User: The target is an acyl-CoA thioesterase from Corynebacterium.

Target sequence: MEHSPTLVPARIPSKRRILDQSQKRETMYKTTITPRFNETDAVGHINNTKFPAWFEAARRDFFAEFDPDLATDPWTLLVVRYELNFLKEVNWVPEVTIHTSISRLGRTSVTLHEELYQEGELCVVSEVTYVNVDPRTRRPEAVPNPVREKLSAHLSTKPNEYNQEGASDA

Starting nanobody, with each chain numbered sequentially: QVQLVESGGGLVQPGGSLRLSCAASRSVSSFNYIGWYRQAPGKERESVASHHSGKPPKYADSVKGRFTISRDNAKNTVYLQMNSLKPEDTAVYYCTTADYKRQEASWGQGTQVTVSS

This is the structural model for those sequences.
Amino acid sequence: MEHSPTLVPARIPSKRRILDQSQKRETMYKTTITPRFNETDAVGHINNTKFPAWFEAARRDFFAEFDPDLATDPWTLLVVRYELNFLKEVNWVPEVTIHTSISRLGRTSVTLHEELYQEGELCVVSEVTYVNVDPRTRRPEAVPNPVREKLSAHLSTKPNEYNQEGASDA
Amino acid sequence: QVQLVESGGGLVQPGGSLRLSCAASRSVSSFNYIGWYRQAPGKERESVASHHSGKPPKYADSVKGRFTISRDNAKNTVYLQMNSLKPEDTAVYYCTTADYKRQEASWGQGTQVTVSS
Repeated sequence: MEHSPTLVPARIPSKRRILDQSQKRETMYKTTITPRFNETDAVGHINNTKFPAWFEAARRDFFAEFDPDLATDPWTLLVVRYELNFLKEVNWVPEVTIHTSISRLGRTSVTLHEELYQEGELCVVSEVTYVNVDPRTRRPEAVPNPVREKLSAHLSTKPNEYNQEGASDA
Repeated sequence: QVQLVESGGGLVQPGGSLRLSCAASRSVSSFNYIGWYRQAPGKERESVASHHSGKPPKYADSVKGRFTISRDNAKNTVYLQMNSLKPEDTAVYYCTTADYKRQEASWGQGTQVTVSS
């Protein structure tokens, strides 16, 4: 409230938190995706196989914390676990929004929590875990402190309530 | 390719009503999706109302019970009826449509709505 110059528009169901678009959700990366018609299945809904690529595209700002110009050589992040939950069908239109936050920041690992919304409804939830490695030895390596500091700004303080109790917690 | 032209915006007092119109250059009966978005200064564009053919209309929580999306095939027009307007409804309102058969999605240019006491 008092530090809220850039806080979200304020309807607070606190658990679902529609974070301040400019503030509390500034702990989140945000990406808008415009689905292409060729990504639909035979019934006109987005094919479920397309969501991993959309979530990966939404990780661009997260990746840039490790490599600001995204040159990627040598690249240090390996995916070790990926979970998707499909809650609602996604239509070709309108555009979707992906909110990406960090649900866990370990010594060598980072877990992202990713939510895809269409028309204000949560449709797909993703969790992905990366391990930071030394690119020469391919052994796990601590996330460098400068990167860790940047990532800490995006750390969610809540557990992933979907994985604990399912989709409906309003 | 389809052209959408919004109209009906303007200045209105809180509690008032406006009906926005979106005239289409092609039959509105062919659209699988019609929608209204709004964007207030300094804010992201947000969905206000939408209708996917064969499903009930959907509305943002902030406008449920006050706004109604509809279409009139005879007049080739999509509408947004806005009742009980509040200052936070002040925004540019955009019409959007999609025609799956033609693989075509379109946006209008927008119409300003200002709710001010």

Advisor: The structures and binding effects described here may be plausible, but all are predicted rather than measured.

User: What do H52R, Q103V and E104L do to the nanobody?

Advisor: His52 touches the target's Asn91 and hydrogen-bonds to its Glu119, while Gln103 meets target Phe37 and Glu104 grazes target Trp92. The variant ranks worse and has no reliable pose. Arginine could complement Glu119 in charge, but may be too long for histidine's place.

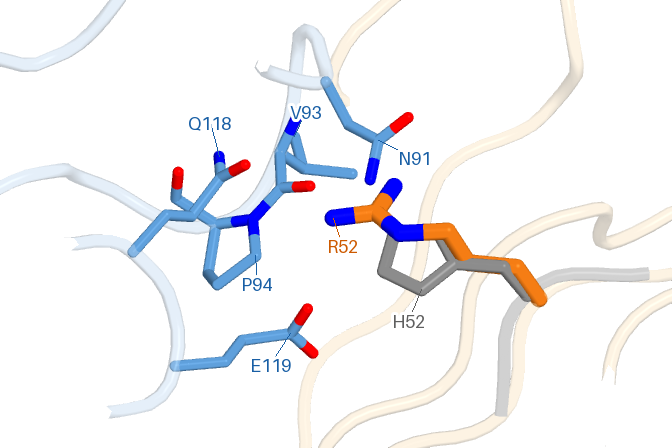
H52R overlaid on the parent's pose, with the old side chain gray, the new one orange, and target residues including Asn91 and Glu119 blue. These views use one predicted model apiece and draw its polar contacts as dashes; only those that persist from model to model count as bonds in the text.

User: What about K58A with A98W?

Advisor: Lys58 in CDR2 forms salt bridges with target Glu119 and Glu121, and Ala98 in CDR3 rests against target Val93. This pair ranks far worse, and its placement is uncertain. Lost charge pairing, crowding by tryptophan, or both could be responsible.

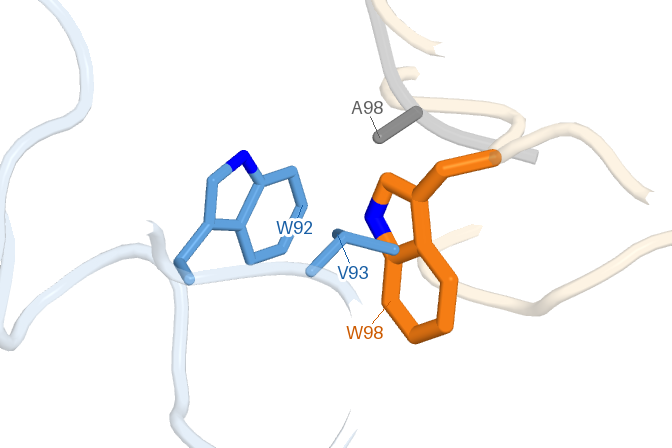
A98W beside target Trp92 and Val93.

User: And Y33W with Y100F?

Advisor: Tyr33 in CDR1 lies against target Val93 and Pro94, and Tyr100 against target Phe37, Gly44 and Trp92. The variant ranks worse. No dependable pose emerges to explain why, but keeping both positions aromatic is not enough.

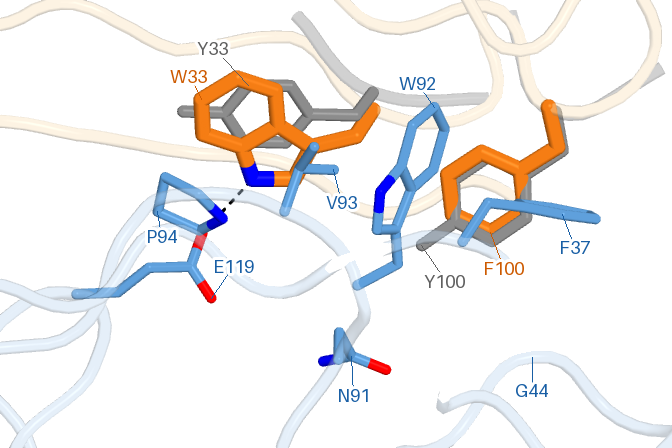
Y100F and Y33W near target Phe37, Trp92 and Pro94.

User: How do S50G, H52Y and K58V fare?

Advisor: All three original CDR2 residues engage target Glu119, Ser50 and His52 through hydrogen bonds and Lys58 through a salt bridge. Replacing them ranks far worse. The pose is unresolved, though the acid plausibly loses much of its polar support.

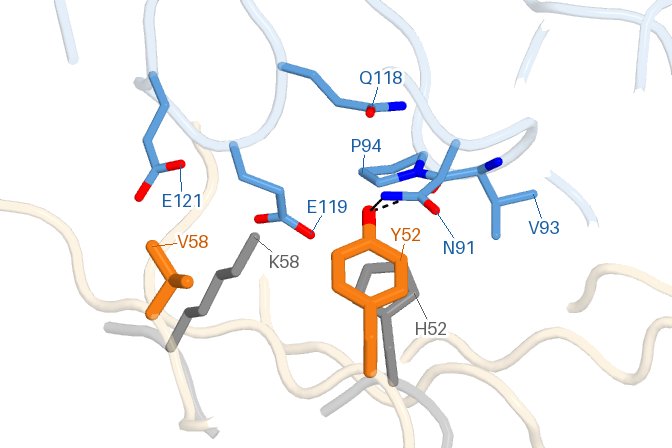
H52Y and K58V near target Asn91, Glu119 and Glu121.

User: What if H52Y comes with E104F?

Advisor: His52 contacts target Asn91 and Glu119, whereas Glu104 only brushes target Trp92. This also ranks far worse, without a trustworthy pose. The larger rings may fit poorly, but their effects cannot be separated.

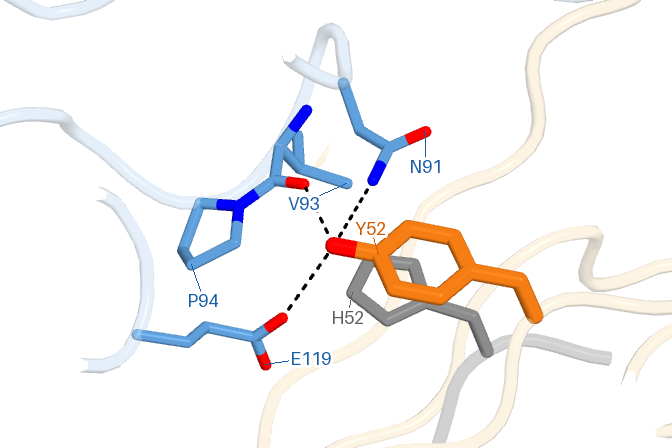
H52Y beside target Asn91 and Glu119.

User: What happens with Y33R, D99F and Y100W?

Advisor: Tyr33 covers target Val93 and Pro94, Tyr100 reaches target Phe37, Gly44 and Trp92, and Asp99 skims that same tryptophan. The variant ranks far worse and cannot be placed reliably. One possible cost is arginine's charge beside a nonpolar patch.

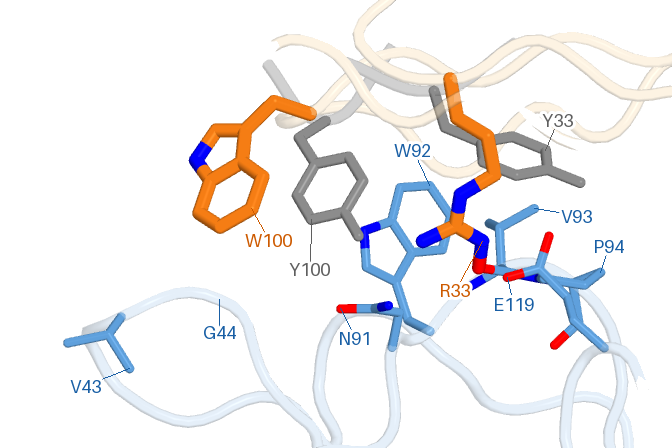
Y100W and Y33R near target Gly44, Trp92 and Pro94.

User: How about S50D and K55L?

Advisor: Ser50 hydrogen-bonds to target Glu119, and Lys55 has only marginal contact with target His45. Together the mutations rank far worse. No clear pose results, but aspartate would be expected to repel Glu119.

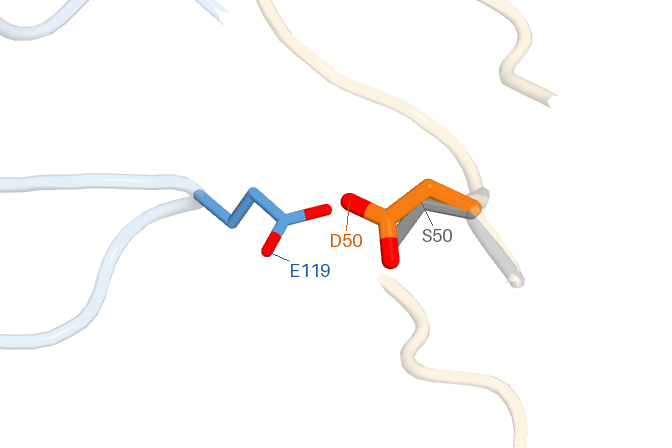
S50D overlaid on the parent's pose beside target Glu119.

User: And S50K, Y100I and Q103F?

Advisor: Ser50 partners target Glu119, while Tyr100 and Gln103 both lean on target Phe37. The variant ranks far worse, with no settled geometry. Lysine may be too long for serine's site despite its suitable charge, or the CDR3 mutations may spoil the fit around Phe37.

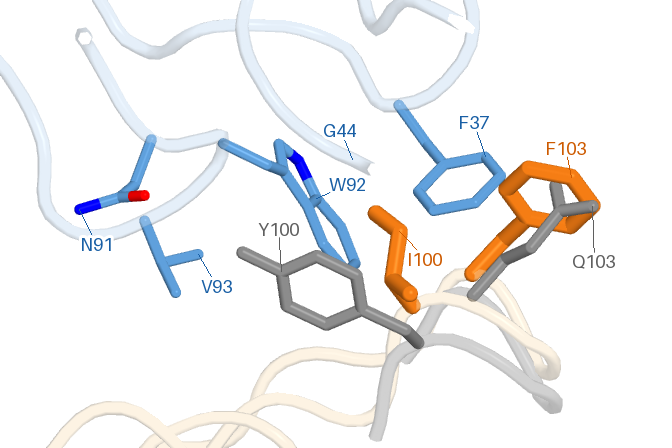
Y100I and Q103F overlaid on the parent's pose near target Phe37 and Trp92.

User: What comes of S50D, A98S and E104I?

Advisor: Ser50 bonds to target Glu119, Ala98 touches target Val93, and Glu104 hardly reaches target Trp92. This combination ranks far worse, and its contacts are uncertain. Repulsion between acids is again a candidate, as is serine's polarity next to Val93.

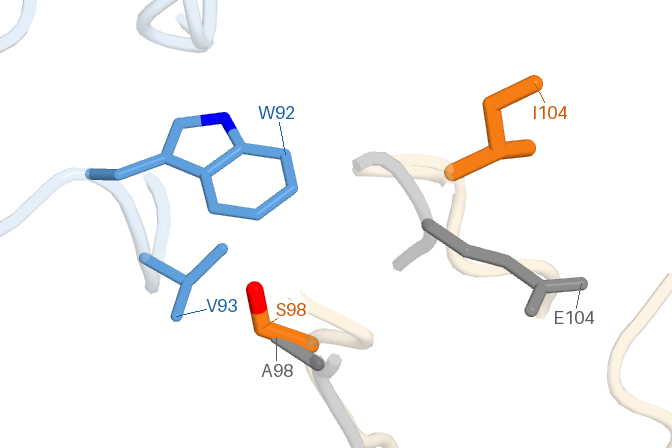
A98S and E104I overlaid on the parent's pose near target Trp92 and Val93.

User: What about Y33D with S50G?

Advisor: Tyr33 sits against target Val93 and Pro94, and Ser50 offers its hydroxyl to target Glu119. The pair ranks far worse, so the starting design remains the parent sequence. There is no firm pose, but losing a ring and a hydrogen bond while adding an acid near Glu119 probably hurts.

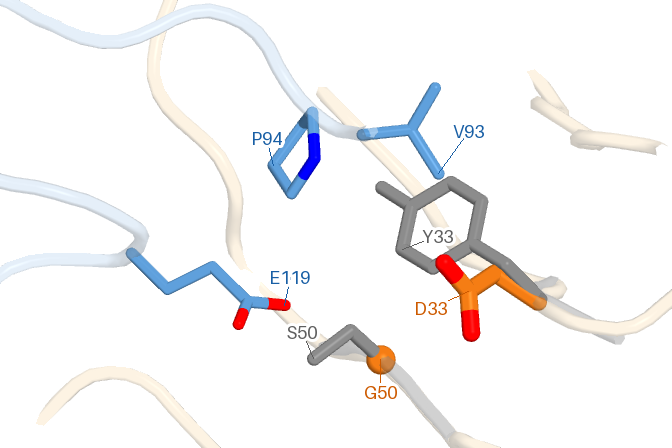
Y33D and S50G overlaid on the parent's pose near target Val93, Pro94 and Glu119.

User: How do A98L, D99E and Q103N fare?

Advisor: Ala98 touches target Val93, Asp99 grazes target Trp92, and Gln103 rests on target Phe37. The variant ranks far better and becomes the parent sequence.

Leu98 spans target Trp92, Val93 and Pro94, while Glu99 stays peripheral. Asn103 lies against target Arg36, makes a backbone-to-backbone hydrogen bond with target Phe37, and also bonds to the main chain of Phe37 and neighboring Asn38. Elsewhere, binder Glu104 gains contact with target Thr34 and a salt bridge to Arg36. Binder Tyr33 leaves Val93 and bonds to target Glu119, binder His52 loses its bond to that acid, and binder Tyr100 leaves target Gly44.

Leucine probably fills space that alanine leaves empty, and the shorter amide may let the backbones meet, though no single mutation can take the credit.

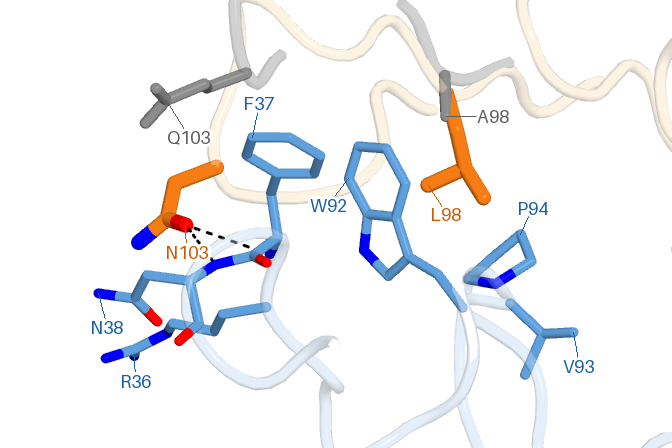
Q103N and A98L near target Arg36 to Asn38 and Trp92 to Pro94, with the old binder overlaid on the new pose.

User: What do L98V and N103R do to this parent?

Advisor: Leu98 covers target Trp92 to Pro94, and Asn103 bonds to the backbone of target Phe37 and Asn38. The result ranks far worse. Val98 reaches the same residues as leucine, but Arg103 merely touches Phe37, without the hydrogen bonds. Binder Glu104 also loses target Thr34 and Arg36, and binder Tyr100 slips off Phe37. A long, positive side chain near Arg36 may push this part of CDR3 away.

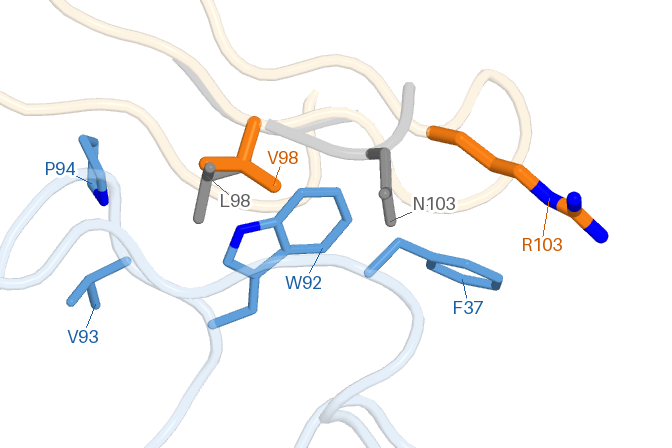
N103R and L98V near target Phe37 and Trp92 to Pro94, with the old binder overlaid on the new pose.

User: And Y100S, N103V and E104G?

Advisor: Tyr100 touches target Phe37, Asn103 bonds to the backbone there, and Glu104 engages target Thr34 and Arg36. This variant ranks worse. Val103 keeps the backbone-to-backbone bond, but its side chain cannot form asparagine's hydrogen bonds. Ser100 only skims the target, and Gly104 makes no lasting contact. The loop seems to stay in place with less side-chain support.

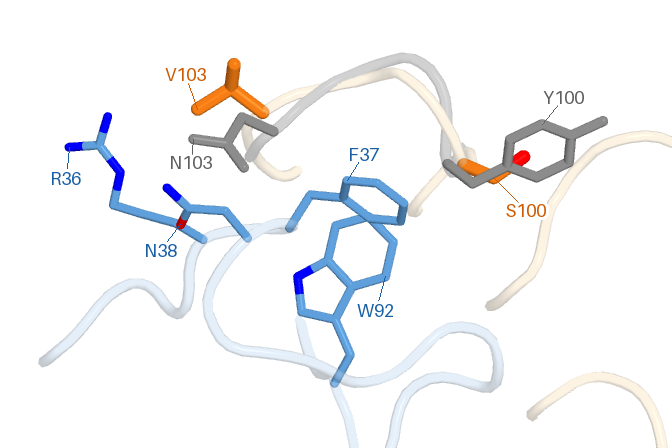
N103V and Y100S near target Arg36, Phe37 and Asn38.

User: What happens with Y33R, L98I and N103V?

Advisor: Tyr33 contacts target Pro94 and Glu119, Leu98 lies across target Trp92 to Pro94, and Asn103 engages target Arg36 to Asn38. The mutations rank far worse and yield no convincing pose. Disturbing both target patches at once may be the cause, and isoleucine, which branches closer to the backbone, may not fit as leucine does.

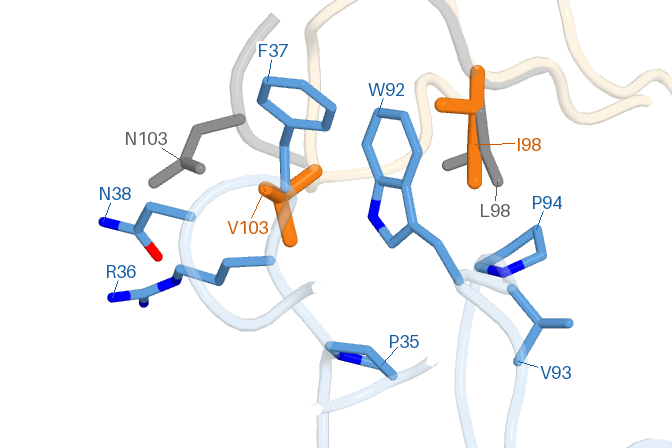
N103V and L98I overlaid on the parent's pose near target Phe37 and Trp92.

User: How about L98A, N103R and A105L?

Advisor: Leu98 covers target Trp92 to Pro94, Asn103 bonds to target Phe37 and Asn38, and Ala105 touches Pro94. The variant ranks far worse, and the pose shifts. Ala98 scarcely reaches Trp92, Arg103 meets Phe37 without hydrogen bonds, and binder Glu104 loses its salt bridge. Leu105 reaches target Trp92 and Val93, apparently too little to compensate.

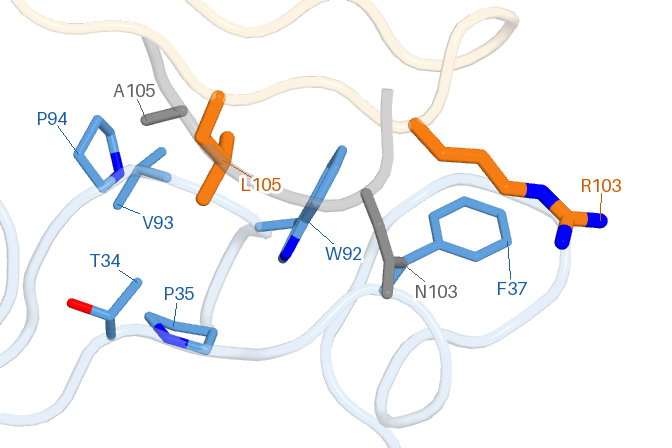
N103R and A105L near target Phe37, Trp92 and Val93, with the old binder overlaid on the new pose.

User: What about Y100K with E104I?

Advisor: Tyr100 rests on target Phe37, and Glu104 touches target Thr34 and forms a salt bridge with target Arg36. The pair ranks better and is carried forward as the parent sequence.

Lys100 still meets Phe37, and Ile104 lies against Thr34 and Arg36 without the salt bridge. Binder Glu44 gains contact with target Thr97, while binder Lys58 loses its bridge to target Glu121. The contacts do not clearly explain the gain, though nonpolar contact may serve position 104 as well as charge pairing does. E104I also appears earlier in a far worse variant, so accompanying residues seem to matter.

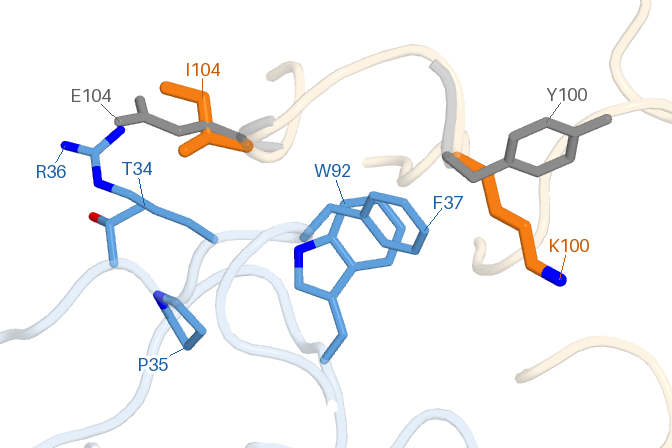
E104I and Y100K near target Thr34, Arg36 and Phe37.

User: And T96L, K100F and R102F?

Advisor: Thr96 sits against target Pro94, Lys100 meets target Phe37, and Arg102 brushes target Phe37 and Trp92. This ranks far worse, leaving the parent sequence unchanged. With no reliable pose the cause is unclear, though leucine may crowd Pro94.

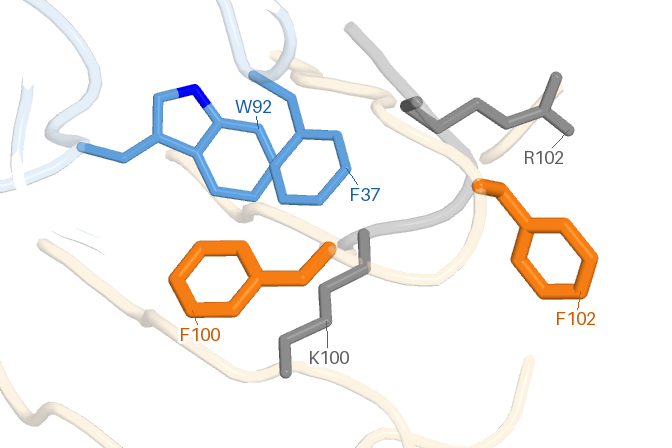
K100F and R102F overlaid on the parent's pose near target Phe37 and Trp92.

User: Which design ranks best overall, and what does this target want from a binder?

Advisor: The best carries A98L, D99E, Y100K, Q103N and E104I. It ranks far better than the start, and its interface is predicted with confidence.

Final sequence: QVQLVESGGGLVQPGGSLRLSCAASRSVSSFNYIGWYRQAPGKERESVASHHSGKPPKYADSVKGRFTISRDNAKNTVYLQMNSLKPEDTAVYYCTTLEKKRNIASWGQGTQVTVSS

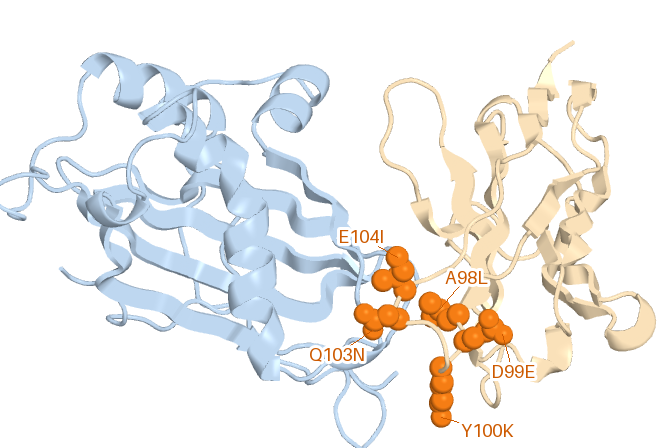
The final complex, with the target pale blue, the binder pale orange, and side chains that differ from the start as orange spheres.

The predictions favor nonpolar cover for the target's loop from Trp92 to Pro94. Binder Leu98 spans it, with Tyr33, Tyr37, Thr96, Ala105 and Trp107 gathered around the proline. Along target Thr34 to Asn38, they favor a short amide at binder position 103 to bond with the backbone, supported by side chains with enough carbon surface to make contact, here Lys100 and Ile104.

They also favor polar partners for the target's charges. Binder Tyr33, Ser50 and Lys58 surround target Glu119, while framework Arg45 and Glu44 pair with target Glu95 and Lys30, respectively. Binder His52 adds a hydrogen bond to the backbone of target Trp92.

The changes to avoid appear to be acids at binder positions 33 or 50, bulkier residues at 52, and departures from Leu98 or Asn103, especially arginine at 103. Because every variant combines mutations, these preferences for individual positions remain inferences.